Reading an antibody interface on lysozyme

The binder covers a mostly helical surface of lysozyme, an enzyme that cleaves bacterial cell walls. This patch mixes charged side chains, nonpolar groups and exposed backbone. The binder is an antibody Fv, made of heavy and light variable domains. All structures here are models, and every effect on binding is predicted from them rather than measured.

Target sequence: MDEDNEAQLVVELRVDEGVRYTPYRDTKGFLTVGAGHNLDASPLPDGWTYPLTDDLVNVLLESDLQNVFDDLDNALPWWRGMDDVRQRVICNMCFNLGLTKLLGFRNTLTAMRQGRYADAATGMLASAWASQVGARAARLANMMKNGV

Starting design: VH: QVQLVESGGGVVRPGRSLRLSCAASGFTIDDGEANWVRQAPGKGLEWVAYIHTFIDITYYRDSVKGRFTISRDDSKNTLYLQMNSLRTEDTAVYYCARDAEERDGDFYMYLGMDVWGLGTTVTVSS VL: DIVMTQSPLSLSVTPGEPASISCRSSQSVVERVGGINLDWYLQKPGHSPQLLIYLASNRFSGVPDRFSGSGSGTEYTLKISRVEAEDVGVYYCMQSRVSSKTFGQGTKLEIK

Here is the predicted structure of the unmutated complex.
Amino acid sequence: MDEDNEAQLVVELRVDEGVRYTPYRDTKGFLTVGAGHNLDASPLPDGWTYPLTDDLVNVLLESDLQNVFDDLDNALPWWRGMDDVRQRVICNMCFNLGLTKLLGFRNTLTAMRQGRYADAATGMLASAWASQVGARAARLANMMKNGV
Amino acid sequence: QVQLVESGGGVVRPGRSLRLSCAASGFTIDDGEANWVRQAPGKGLEWVAYIHTFIDITYYRDSVKGRFTISRDDSKNTLYLQMNSLRTEDTAVYYCARDAEERDGDFYMYLGMDVWGLGTTVTVSS
Amino acid sequence: DIVMTQSPLSLSVTPGEPASISCRSSQSVVERVGGINLDWYLQKPGHSPQLLIYLASNRFSGVPDRFSGSGSGTEYTLKISRVEAEDVGVYYCMQSRVSSKTFGQGTKLEIK
């Protein structure tokens, strides 16, 4: 993903995840900070204190995104062949769901790989994930369908 | 009735090869995740290999990497484990197992290994 | 590799009494997105393994409600509220993080 596309993805994820500068418990009870950063999975570096600055929130988010890129490169290497917008969609989905659950979208991912983006958008919306995240899924499906 | 049946085990000398088969019935192998798991005599369970049938990704435990190959033949609804350069420490009962998946629209959820075969015995001895 | 360590390795229980088996991992099995890749299996004598608990705390279909799983991070527990004769066998925890799976050594449960 090029630098400008990654910067746009960071903006979108900060909106979708919300930003918190001190720890809180998410809806599943995991200790969380920043833009959806799970402290039970990955504690903060030594010497960091609360509240976090916006710059440190972005450091965590970019680190978490590197894990997303690594996951997608391993499992779905064709993902980098999509346009910038659709790259951001699949990264946003992987960030939210994790690789394991993302791979459960088998027909949707097949449609993405084949460039059948309207079918992929339909598949994204035909899921319990779409009901759980509401407007986030609708926006991402529209981006998948229309490329904008 | 969902079932997995392993075959192809036997007694072989070190350095030889065997191919294990795992025939699936009551479901299609091309729509899931599958594993080989082994158990040496009197020992615990040991994961060997994994295949994700959708993306054709394979993973192996370090001690078999480069010697064993997991594969599938969808036309025969069968999973395989090709075991080359066999060693005495490969002696075990070999199970195939599928990962349970629950579908919700176009979304699958992992539920662990819900269907196991009865196993096939591999003995590697000099 | 993530090392899974079970305790105790052997357990003798009077029928109707509770049993508890612990499983520790050498590193967290909690995913960034909050999944807990920890399963429990039972292998009855002479049989293939069977799934009991998936994702740390979910009972697989048909598993009696006397079985429960709990834990977080690196420490997990399987509890049997009232042991029955049919519960005899070897219990394994397994971590199933992406790219590898690791069983614990097993805990043999026997009836006194």

Binder residues carry H: for the heavy chain or L: for the light chain, and target residues have no prefix. Numbering runs sequentially along each chain and follows no antibody scheme.

Step 1. L:R32->S shortens a CDR-L1 arginine that lies against D64 and F95. It also hydrogen-bonds to the backbone of C94 and F95 and, through its own backbone, to N38. Think of this substitution as a predicted downgrade to binding. The variant cannot be placed reliably, but serine is probably too short to reach the same partners. Arginine stays.

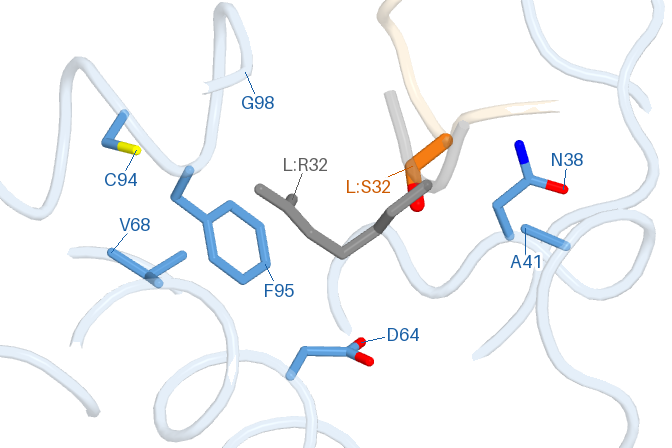
L:R32->S, laid onto the earlier design's pose near N38, D64, C94 and F95, with the old side chain gray, the new one orange and target residues blue. Throughout, dashed lines are the polar contacts of just the one model drawn; the text goes by what most predictions agree on, which may be fewer bonds.

Step 2. H:D106->G removes a CDR-H3 aspartate that hydrogen-bonds to N107, T108 and the backbone of A126. The variant shows greatly reduced predicted binding and is dropped. Its position on the target is uncertain, though lost polar contacts and a floppier loop are plausible causes.

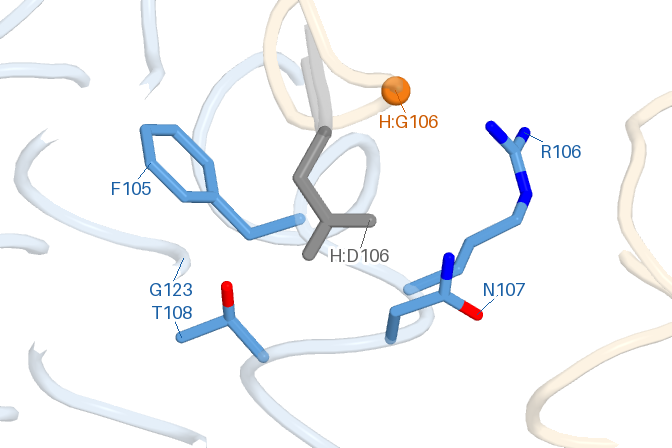
H:D106->G with R106, N107 and T108.

Step 3. H:I55->L reshapes a CDR-H2 side chain that only grazes L76 and L103. The result is a predicted affinity gain, and the substitution is carried forward. Leucine rests against L103, R106 and L109. Branching farther from the backbone seems to suit this patch, even though H:D106 gives up contacts with N107 and the T108 backbone.

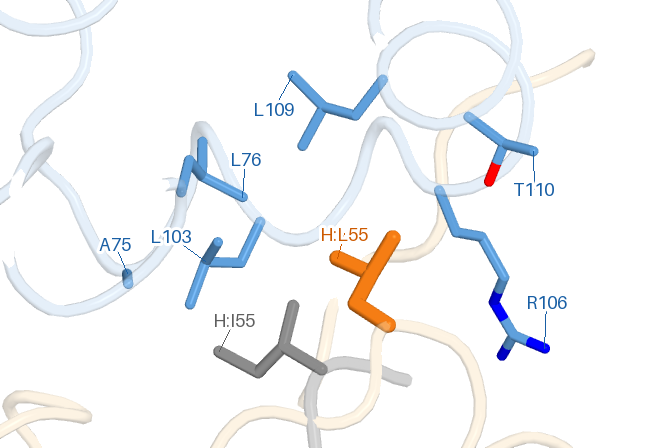
H:I55->L with L76, L103, R106 and L109.

Step 4. L:S96->T adds a methyl group to a CDR-L3 serine that has no persistent contact with the target. There is reason to expect binding that is neither stronger nor weaker, so serine remains. Threonine does not engage the target either, which may explain the tie, although H:L55 loses its packing against R106.

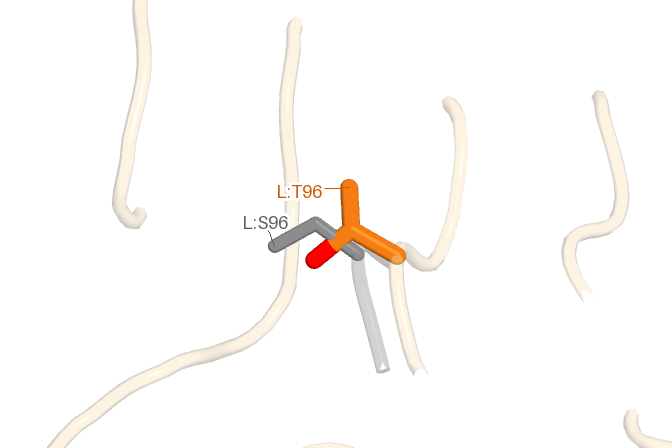
L:S96->T, with no target residue close enough to draw.

Step 5. L:V98->L enlarges a CDR-L3 valine that leans on T100. Introduced into this binder, it is a neutral change for predicted binding and is not kept. Leucine touches L103 instead, and H:D106 gains a hydrogen bond to T108. The gains and losses apparently balance.

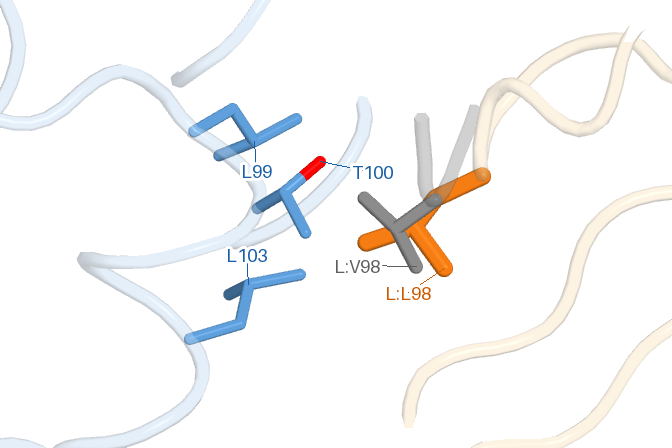
L:V98->L with L99, T100 and L103.

Step 6. H:G32->Y puts an aromatic ring in CDR-H1, where glycine just brushes R106. Versus the best design so far, the variant is predicted to bind about equally well, and glycine stays. Tyrosine finds no lasting partner on the target, so its bulk probably adds little.

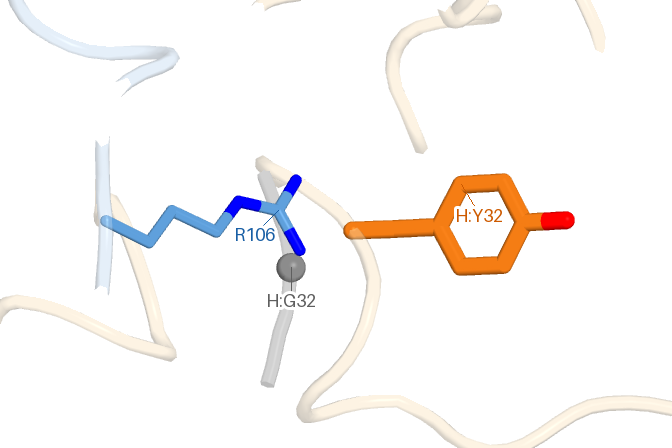
H:G32->Y with R106.

Step 7. H:D31->T removes the charge from a CDR-H1 residue whose backbone hydrogen-bonds to R106. Think of it as a neutral substitution for predicted binding, and one that is not carried forward. The backbone bond persists, and H:D106 gains a bond to T108. Aspartate's charge appears to matter little here.

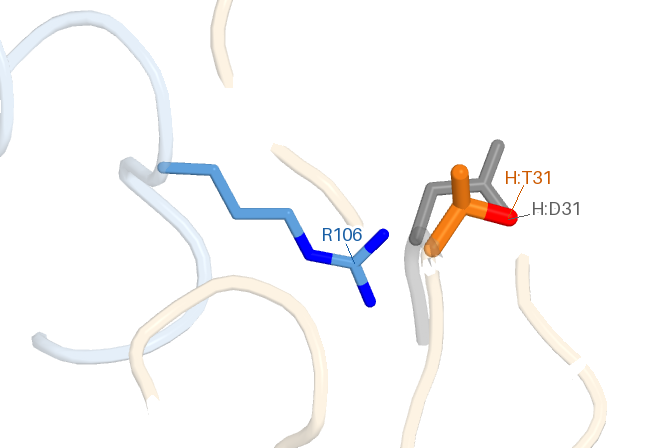
H:D31->T with R106.

Step 8. H:D31->N turns the same aspartate, with its backbone bond to R106, into an amide. This variant shows improved predicted binding and becomes the best design so far. Asparagine bonds to R106 through both backbone and side chain. H:E33 gains a salt bridge to R106 while H:Y110 loses its bond there, and H:D106 recovers bonds to N107 and the T108 backbone. Since threonine also removes the charge, the benefit probably comes from the amide's geometry and these rearrangements.

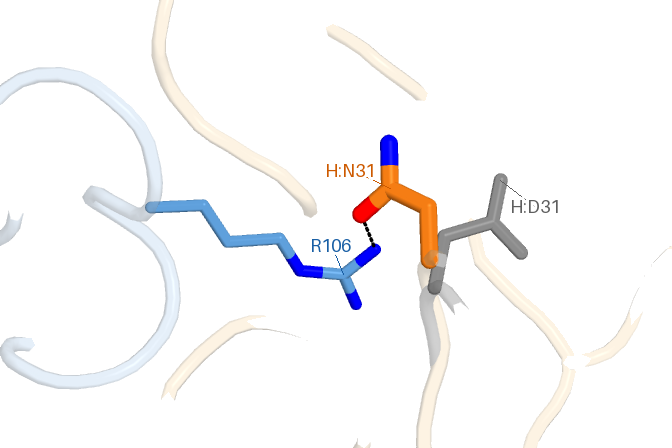
H:D31->N with R106.

Step 9. L:V33->T exchanges a methyl for a hydroxyl in CDR-L1, where valine sits against N96 and L97. The result is a large predicted affinity loss, and the variant is set aside. Threonine contacts L97 and G98, perhaps burying its hydroxyl without a partner. Elsewhere, H:H52 loses its bond to L103 and H:D104 leaves A128, while H:D56 pairs with R113 and L:E31 with T100. These scattered changes do not clearly explain so large an effect.

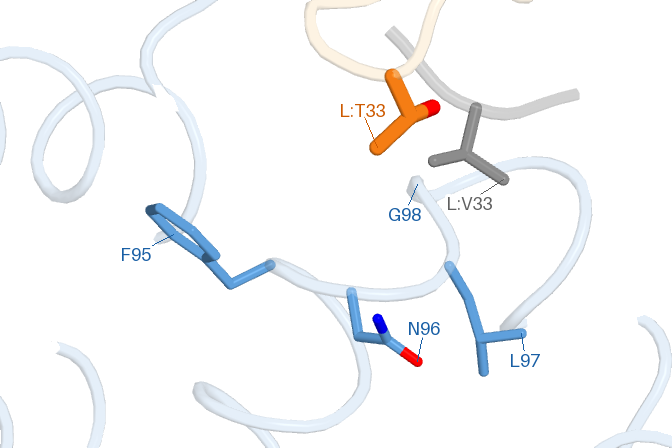
L:V33->T with N96, L97 and G98, the old binder laid onto the new pose.

Step 10. L:V98->L returns, now with H:N31 present. Here valine touches L99, T100 and L103, and its backbone bonds to T100. There is reason to expect weaker binding, so valine stays. Leucine keeps only the L103 contact, and H:H52 loses its bond to the L103 backbone. The contrast with step 5 probably arises because valine now has more to lose.

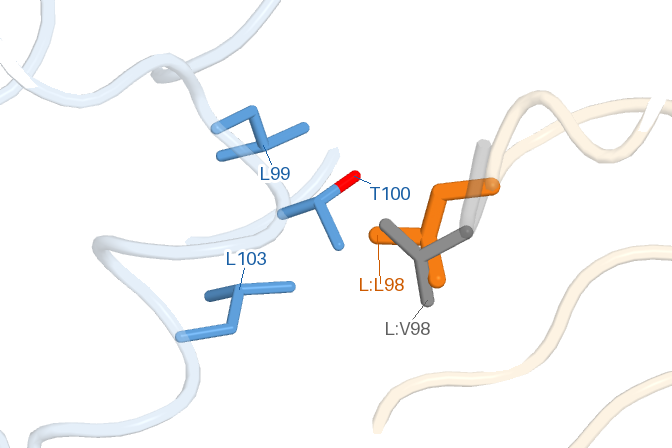
L:V98->L beside L99, T100 and L103.

Step 11. H:L55->F places a ring where leucine meets L103, R106 and L109. In this binder it is a predicted setback for binding, and leucine is retained. Phenylalanine reaches the same residues, but H:H52 and L:V98 lose contacts with L103, while L:R32 gains one with F30. The larger ring may disturb its neighbours around L103.

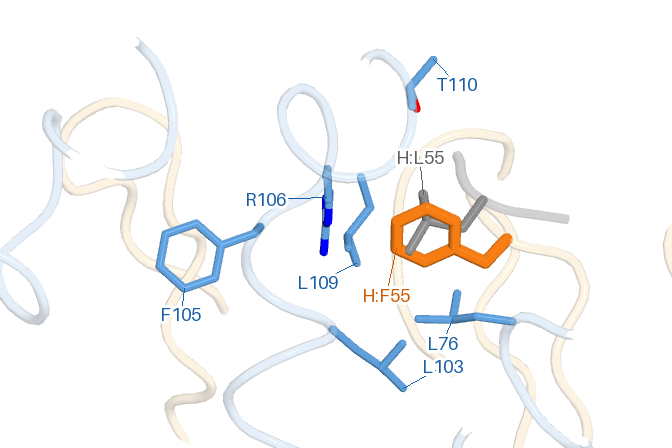
H:L55->F with L103, R106 and L109.

Step 12. H:H52->L replaces a CDR-H2 histidine that bonds to the L103 backbone and lies against R106. Versus the best design so far, the variant is predicted to be the weaker binder and is dropped. Leucine cannot make that bond and scarcely reaches L103. H:L55 and H:I57 also lose L103, and L:V98 loses L99, although L:E31 gains a bond to T100. Histidine may help seat this whole cluster.

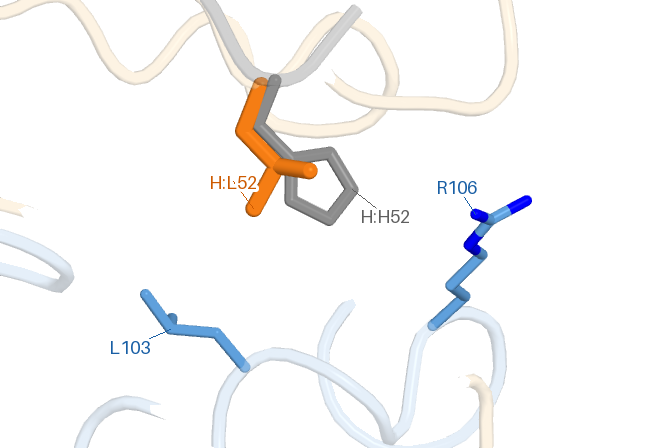
H:H52->L with L103 and R106.

Step 13. H:Y110->P in CDR-H3 and L:G35->L in CDR-L1 arrive together, and neither old residue contacts the target consistently. Think of the pair as a predicted upgrade to binding, and both are kept. Proline and leucine each press on T100, H:M109 meets K101, and L:E31 bonds to T100 and the L99 backbone. Tighter enclosure of T100 plausibly outweighs the loss of the H:H52 bond to L103 and the H:D104 contacts with A128. Neither substitution can be credited alone.

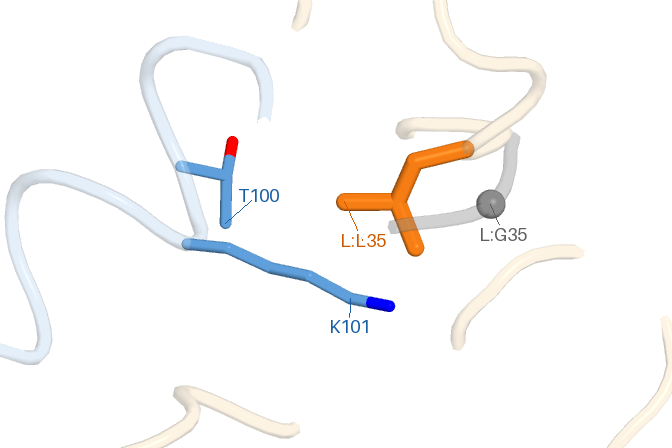
L:G35->L with T100 and K101, the old binder laid onto the new pose.

Step 14. L:N37->L replaces a CDR-L1 asparagine that hydrogen-bonds to T100. The variant shows essentially unchanged predicted binding, so asparagine remains. Leucine lies against T100, L:S28 reaches D40 and A41, and L:E31 touches G98. These contacts seem to offset the lost bond.

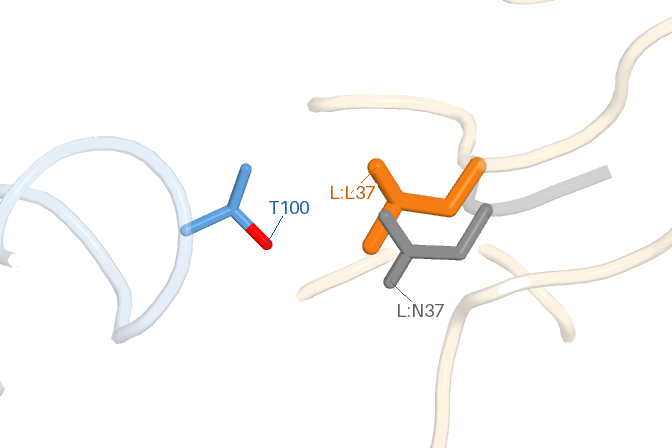
L:N37->L with T100.

Step 15. L:V33->G removes the CDR-L1 side chain now resting on L97 and G98. The result is a predicted affinity gain, and glycine is kept. It only skims N96, L97, G98 and K101, but L:S28 gains contacts with D40 and A41, and H:D106 settles against N107. L:R32 loses its packing against D64, and L:N37 its bond to T100. Glycine may let the loop sit in a way that the branched valine and threonine hinder.

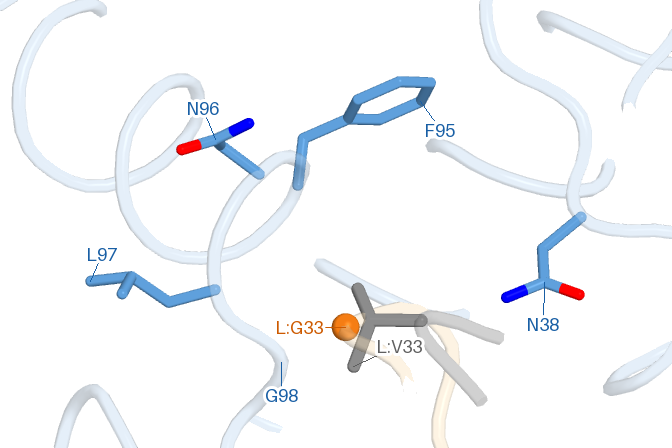
L:V33->G with N96, L97 and G98.

The best design overall comes from step 15 and is predicted to bind far better than the start. It carries H:D31->N, H:I55->L, H:Y110->P, L:V33->G and L:G35->L.

Final design: VH: QVQLVESGGGVVRPGRSLRLSCAASGFTIDNGEANWVRQAPGKGLEWVAYIHTFLDITYYRDSVKGRFTISRDDSKNTLYLQMNSLRTEDTAVYYCARDAEERDGDFYMPLGMDVWGLGTTVTVSS VL: DIVMTQSPLSLSVTPGEPASISCRSSQSVVERGGLINLDWYLQKPGHSPQLLIYLASNRFSGVPDRFSGSGSGTEYTLKISRVEAEDVGVYYCMQSRVSSKTFGQGTKLEIK

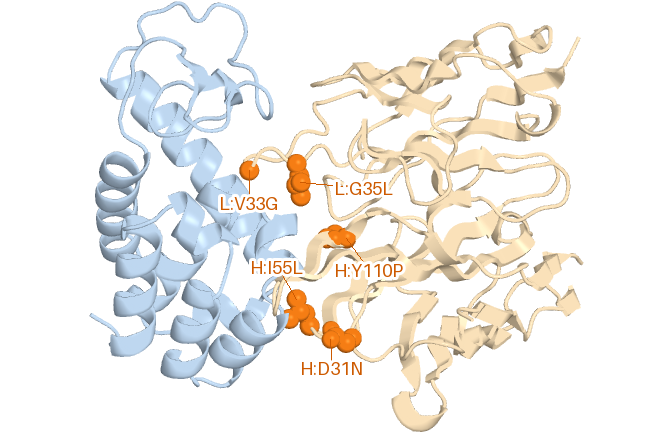
The whole final complex, with the target pale blue, the binder pale orange and the side chains that differ from the start as orange spheres.

What does this target want from a binder? The predictions favor surrounding R106 with complementary groups: an amide at H:N31, acids at H:E33 and H:E101, and rings at H:H52, H:F54 and H:Y108. Beside it, the nonpolar patch of L103 and L109 suits H:L55 better than isoleucine or phenylalanine. H:D106 supplies a polar partner for N107, while the long arginine L:R32 forms a salt bridge with D64 and bonds to the backbone of G36 and F95. Around T100, the models favor H:P110 and L:L35, tested only together, alongside hydrogen bonds from L:E31, with a small, flexible L:G33 nearby.

The predictions argue against trimming L:R32 or H:D106, exchanging H:H52 for leucine, enlarging H:L55 or a well-seated L:V98, and putting threonine at light-chain position 33. Added bulk that never reaches the target brings no predicted benefit.